Mutating a nanobody against a Luteibacter TPM domain

The starting design was a nanobody (VHH) modelled against a TPM domain-containing protein from Luteibacter, with all three CDRs and part of its framework touching the target. All structures and binding effects described here were computed, and none was measured. Residues are numbered sequentially along each chain, not by an antibody scheme.

Target: MMEMQRITTNLFGAWFQIGKQFPKSALDAIAASVAAGEKTHRGELRVAVESRLPFAAVTDGVTARDRAADLFAHLRVWDTEENCGVLLYVLLAEHRIEIVADRGIARKVSAAEWEAITSHMRDEFAKGHYREAVVTGVDEAGALLARHFPADGTPRTNELPDQPLLL

Starting design: QVQLQESGGGLVQPGGSLRLSCAASGSISDIYLNGWYRQAPGKQREQVATIYESGATNYADSVKGRFTISRDNAKNTVYLQMNSLKPEDTAVYYCNALVSLDQFDFELSWGQGTQVTVSS

Structure prediction before any mutation:
């Protein structure tokens, strides 16, 4: 029963809306927020927005959390010198927000602090403010990174893209 | 903390088979997923296979039909059965485990790697 609802949701969900809700101007705004945060911290923040899960993944029982975990590994969010990478993942069809943090930052941030970020993002999503929700998440995650991994004036190479990955 | 130890690597001829093992110890009750990755010289580490808590699996296209990931929960060990090996499969193979500490906080652990060399 729940699998059939997820199949229907991912087949007919928000997949056709991703271009409307995340036009180039929205992606540019999100990228700018990521880049601005990088001036304040030495961590890495990656954003991924996925319209829907593939049919095979849904029938195999893959969850948004599974997908976010895969993307964390696949997008090399783990590949930072201080283990301070953070993935912000949104699955539009299922209205799911997942944050996956590497152990360097995860050891310094409580579950309540992460939950506050996703709660603020959900409030914006509920208003139909999709870009603003993601920018809110980026800004607040960036602030946590800045608190625990503040920029030290050393030039660094940004190894992760600032642009959100659309799937 | 989860500690991972790979074994089963070695030298094998093209067309041959190897079975890699990844034994987990430590705080293993919270493992959310296990995976196998590989890194060839001069390349970035890439996904090979993942097995989720549910038992669902995911494979890189380059290994589908030749490699199989499996898990023995009684032994806390993940396996990678590699058949029909090709020279391009030569790499250091790493297992990983992602521990879910709560809804948002994950901890990724890597093994130290095991060399697989496919060569005549």
């Amino acid at each position: 029963m729940m699998e059939m609802q997820r199949i229907t949701t991912n087949l007919f969900g928000a997949w056709f809306q991703i271009g409307k809700q995340f036009p180039k101007s929205a992606l540019d705004a999100i990228a700018a927020s990521v880049a601005a945060g990088e001036k304040t911290h030495r961590g890495e923040l990656r954003v991924a927005v996925e319209s829907r899960l593939p049919f095979a993944a849904v029938t195999d029982g893959v969850t948004a959390r599974d997908r976010a975990a895969d993307l964390f590994a696949h997008l090399r969010v783990w590949d930072t010198e201080e283990n301070c990478g953070v993935l912000l993942y949104v699955l539009l069809a299922e209205h799911r927000i997942e944050i996956v943090a590497d152990r360097g930052i995860a050891r310094k941030v409580s579950a309540a602090e992460w939950e506050a970020i996703t709660s603020h993002m959900r409030d914006e999503f509920a208003k139909g403010h999709y870009r603003e929700a993601v920018v809110t998440g980026v800004d607040e995650a960036g602030a946590l990174l800045a608190r625990h991994f503040p920029a030290d004036g050393t030039p660094r190479t940004n190894e992760l893209p600032d642009q959100p990955l659309l799937l | 903390q989860v500690q991972l130890q790979e074994s089963g690597g070695g030298l094998v001829q093209p067309g041959g088979s190897l079975r890699l093992s990844c034994a987990a110890s430590g705080s293993i009750s919270d493992i959310y997923l296990n995976g196998w990755y590989r890194q060839a010289p001069g390349k970035q580490r890439e996904q090979v296979a993942t097995i989720y808590e549910s038992g669902a699996t995911n494979y890189a296209d380059s290994v589908k039909g030749r490699f199989t990931i499996s898990r023995d929960n009684a032994k806390n060990t993940v396996y990678l059965q590699m058949n029909s090996l090709k020279p391009e499969d030569t790499a250091v193979y790493y297992c990983n485990a992602l521990v879910s500490l709560d809804q948002f906080d994950f901890e990724l652990s890597w093994g130290q790697g095991t060399q697989v060399t496919v060569s005549s």

The binder's Y32 and L33 in CDR1 and Y52 in CDR2 lay against a target helix bearing R65, D66, A69 and D70. CDR3 reached from that helix to the target's strand at I99 and V100, and on to R103, W114 and E115. Framework residues met the target's A73, R76 and W78. Each candidate carried one binder mutation and was compared with the parent sequence, the best design up to that point.

Y32M, in CDR1, was predicted to boost binding greatly. The tyrosine had packed against the target's R65, D66 and A69 and hydrogen-bonded to D66. Methionine kept R65 and A69 but let go of D66. Meanwhile the binder's L33 gained contact with the target's D70, and framework Q47 formed hydrogen bonds to D70 and H74. The slimmer, flexible side chain may have let the binder settle better along the helix, outweighing the lost bond. This candidate became the parent sequence.

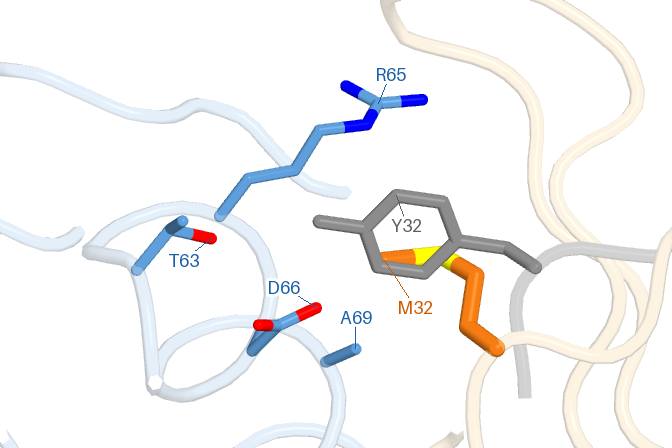
Y32M beside the target's R65, D66 and A69, with the old side chain in gray, the new one in orange and target residues in blue. Throughout, dashed lines are the polar contacts of just the one model drawn; only those that persist from model to model count as bonds in the text.

L98V, in CDR3, gave a predicted gain. Both leucine and valine packed against the target's A69, but with valine the binder's F106 reached A69 too. Shortening one hydrophobic side chain plausibly made room for another to approach the helix. The mutation was carried forward.

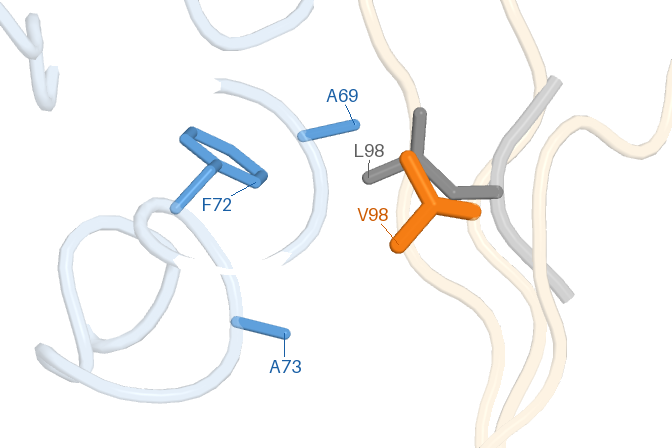
L98V near the target's A69, F72 and A73.

With D105T, also in CDR3, computed binding went up. In the parent sequence, the aspartate formed a salt bridge with the target's R103 and touched A106. Threonine packed against both, and the binder's F106 added contacts with the target's A68 and F72. An exposed salt bridge can be worth little because water competes for both charges, so better packing may have more than repaid its loss. The parent sequence now carried Y32M, L98V and D105T.

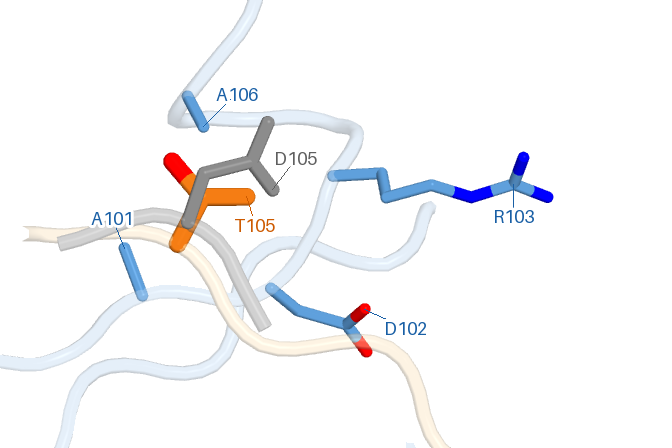
D105T with the target's A101, D102, R103 and A106.

S54A, in CDR2, was predicted to be neutral. Serine had hydrogen-bonded to the backbone of the target's D60, whereas alanine, lacking the hydroxyl, only grazed that residue. The bond apparently contributed little, and the serine stayed.

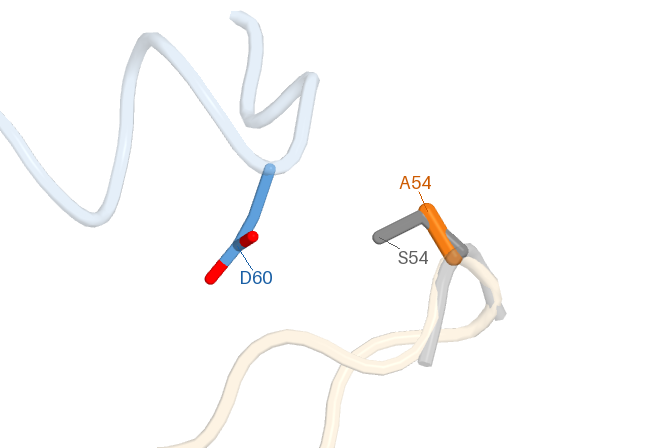
S54A next to the target's D60.

A56H, in the same loop, left computed binding about level. Alanine had touched only the target's D60. Histidine hydrogen-bonded to D60 and also reached the target's A56, A57 and V62, but the binder's T50 lost its hydrogen bond to D70. These changes may have cancelled out, and the mutation was not kept.

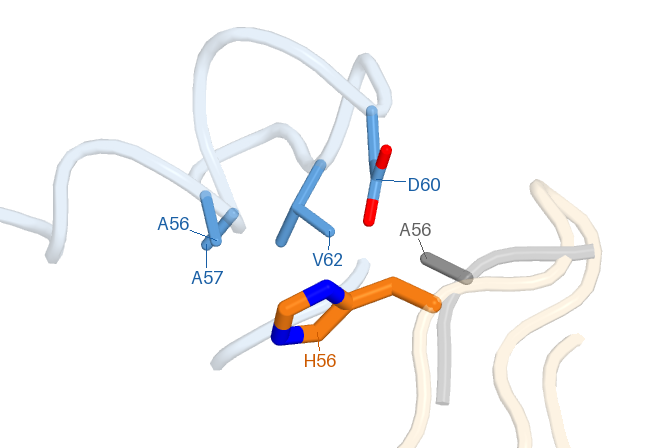
A56H among the target's A56, A57, D60 and V62.

Q103E, in CDR3, was predicted to be harmless. This position hydrogen-bonded to the target's R65 through its backbone, which glutamate did equally well. The new negative charge sat near the target's E115, an unfavorable pairing that carried no evident net cost. The parent sequence stood.

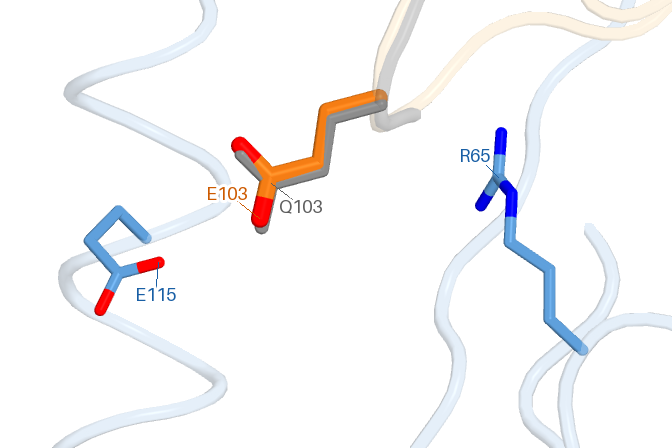
Q103E with the target's R65 and E115.

F104Y brought neither a predicted gain nor a loss. This CDR3 phenylalanine packed against the target's I99, A111, W114 and E115, and formed a backbone-to-backbone hydrogen bond with A101. Tyrosine preserved all of this and added a hydrogen bond to E115. The new bond may merely have replaced bonds to water, and phenylalanine was retained.

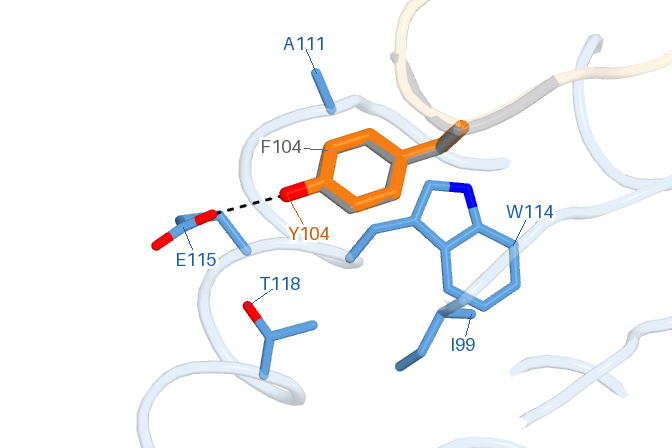
F104Y with the target's I99, A111, W114, E115 and T118.

For N96T, at the base of CDR3, the predicted effect was neutral. Asparagine had only brushed the target's A73, and threonine made no lasting contact. Nearby, the binder's Y37 shifted its backbone-directed hydrogen bond from the target's H74 to A73 and traded packing on A73 for contacts with W78, while Q47 lost its bond to D70. This looked like an even exchange, and it was not adopted.

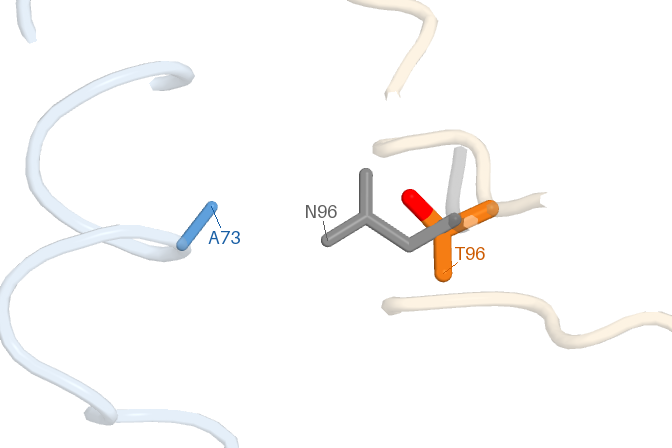
N96T near the target's A73.

L108I, near the other end of CDR3, made little difference to computed binding. Leucine packed against the target's A73 and W78, and isoleucine added F72. The similarly sized hydrophobic residues seemed interchangeable, so leucine remained.

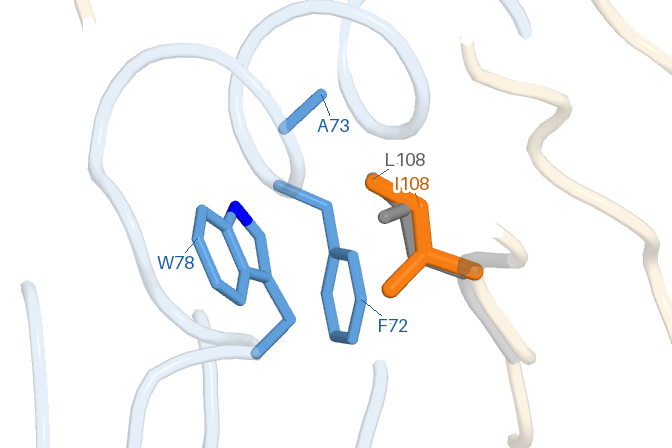
L108I with the target's F72, A73 and W78.

L108N was predicted to be neutral as well. Asparagine touched the target's F72 and W78 but no longer A73. Since a polar amide served about as well as either hydrophobic residue, this position probably depended little on burying a nonpolar group. The parent sequence was unchanged.

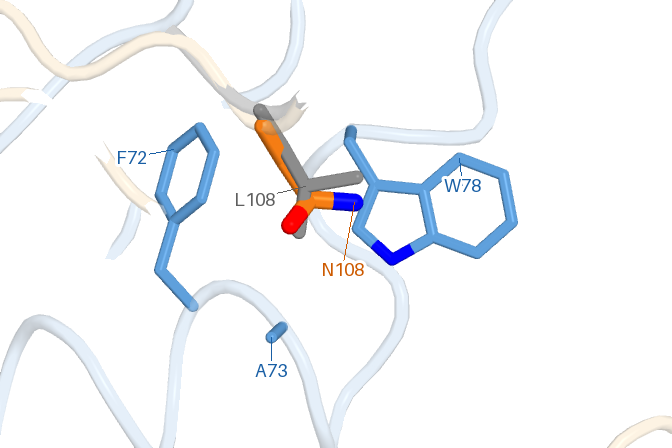
L108N with the target's F72, A73 and W78.

F106M, in CDR3, was predicted to be harmless. Phenylalanine sat among the target's R65, A68, A69, F72 and V100, with its backbone hydrogen-bonded to that of A101. Methionine kept everything except A68, suggesting that a flexible hydrophobic chain could stand in for the ring. With no advantage, it was set aside.

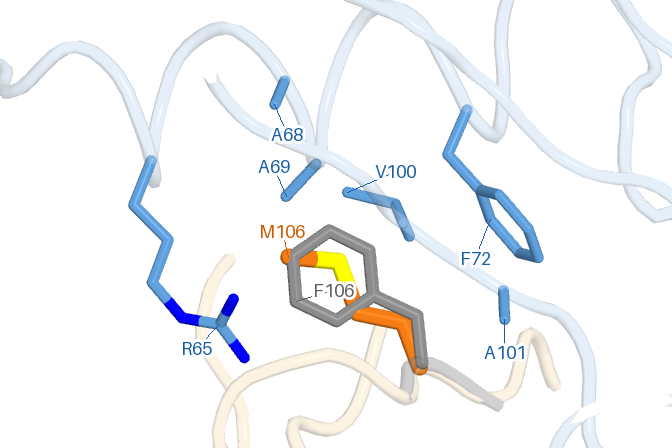
F106M among the target's R65, A68, A69, F72, V100 and A101.

With F104H, computed binding held steady. Histidine gave up phenylalanine's packing on the target's I99 and E115 but hydrogen-bonded to the I99 backbone and to E115. It kept A111, W114 and the backbone bond to A101. Polar bonds may have compensated for the smaller ring, and the mutation was not taken up.

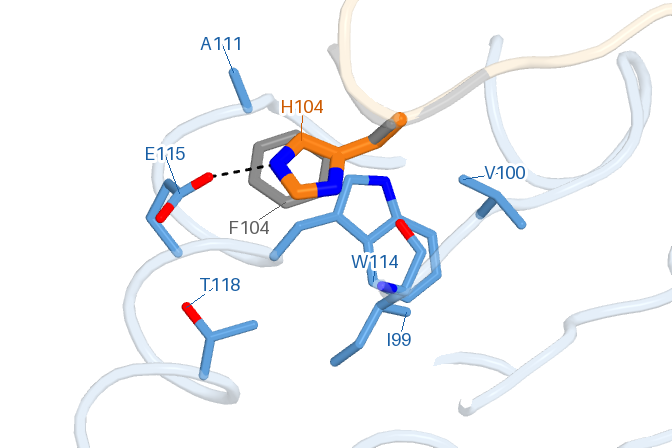
F104H with the target's I99, V100, A111, W114, E115 and T118.

Y52F, in CDR2, was predicted to be neutral. The ring still packed against the target's V62, D66 and D70, losing only the hydroxyl's hydrogen bond to D70. That bond seemed dispensable, though tyrosine stayed in the parent sequence.

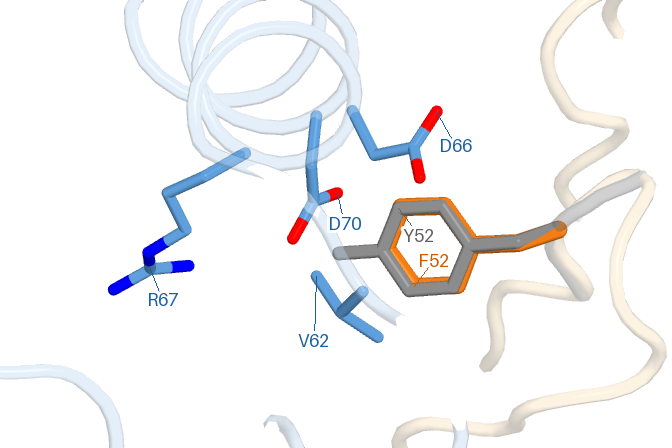
Y52F with the target's V62, D66, R67 and D70.

D102E, in the binder's CDR3, had no appreciable effect on computed binding. Both acids hydrogen-bonded to the target's R65 through their backbone, which probably explains why the longer side chain did not matter. Aspartate was kept.

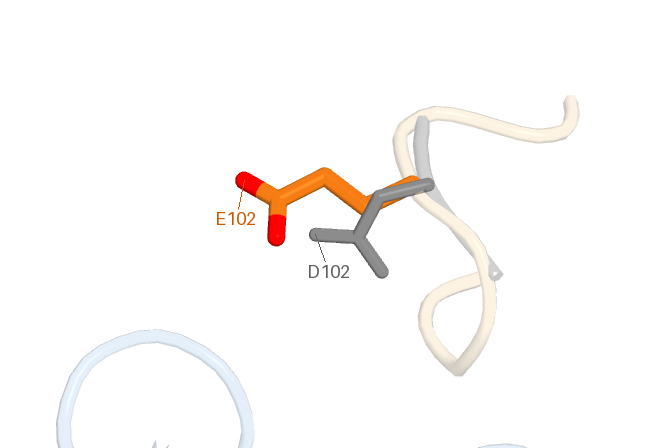
D102E, with no target residue close enough to be drawn.

Y52S was predicted to be neutral. Serine made no stable contact with the target, giving up the tyrosine's hold on V62, D66 and D70. The binder's L33 also left D70, Y37 exchanged some contacts around A73 and H74 for others at A73 and W78, and the backbone of framework R45 bonded to the target's R76. The contacts do not clearly explain why removing the ring cost so little. The mutation was not carried forward.

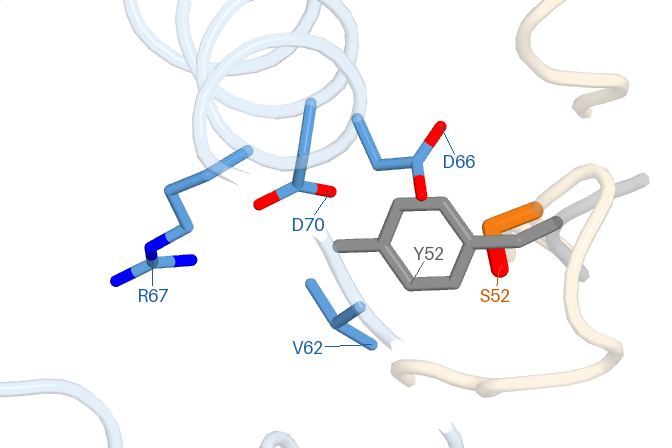
Y52S with the target's V62, D66, R67 and D70.

F106W was predicted to diminish binding. Tryptophan touched the same target residues as phenylalanine and kept the backbone bond to A101. However, the binder's S100 and D102 both lost hydrogen bonds to the target's R65, and L108 came away from A73. Given that methionine was tolerated, the likely problem was bulk, with the larger ring displacing neighboring parts of CDR3. Phenylalanine remained.

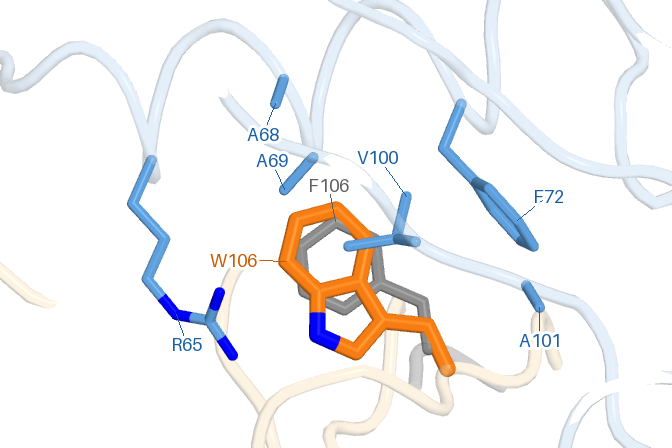
F106W among the target's R65, A68, A69, F72, V100 and A101.

Q103Y left computed binding essentially unchanged. Tyrosine kept the backbone hydrogen bond to the target's R65 and also packed against that arginine. As with glutamate here, the backbone seemed to matter more than the side chain, and glutamine was retained.

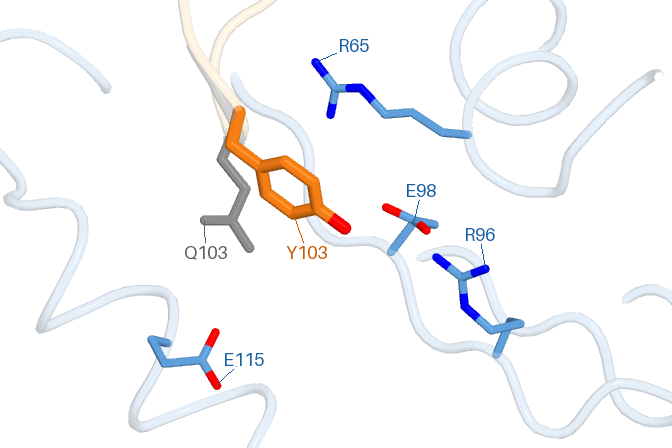
Q103Y with the target's R65, R96, E98 and E115.

The best design overall combined Y32M, L98V and D105T. It showed a large predicted gain over the starting design, and its interface was modelled with confidence.

Final design: QVQLQESGGGLVQPGGSLRLSCAASGSISDIMLNGWYRQAPGKQREQVATIYESGATNYADSVKGRFTISRDNAKNTVYLQMNSLKPEDTAVYYCNAVVSLDQFTFELSWGQGTQVTVSS

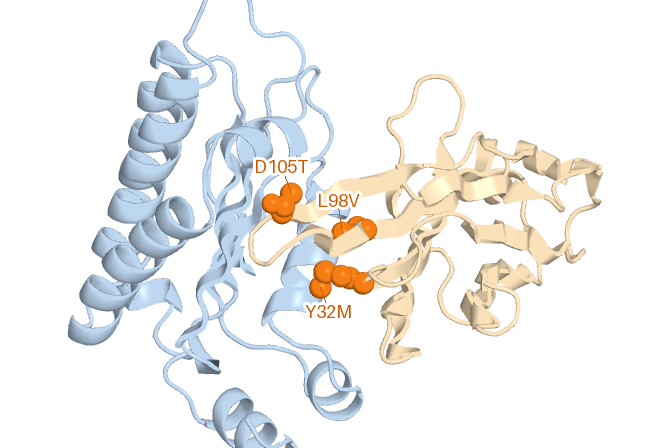
The final complex, with the target in pale blue, the binder in pale orange and the side chains that differ from the start as orange spheres.

Against this target, the predictions favor a close fit along the helix from R65 to H74. On the binder, that means flexible methionine rather than tyrosine at 32, compact valine at 98, and threonine rather than aspartate at 105, facing the target's R103 and A106. Position 106 needs a moderately sized hydrophobic residue, phenylalanine or methionine, between the helix and V100. Position 104 accepts any of the aromatic rings tried beside W114. Every variant at 104 and 106 kept its backbone bond to the target's A101, so that pairing appears worth preserving, as do the CDR3 hydrogen bonds to R65.

Binder positions 52, 54, 56, 96, 102, 103 and 108 tolerated the substitutions tried, and extra contacts there brought no predicted gain. The predictions argue against crowding position 106 with tryptophan, and against keeping a hydrogen bond or salt bridge at the expense of a better overall fit.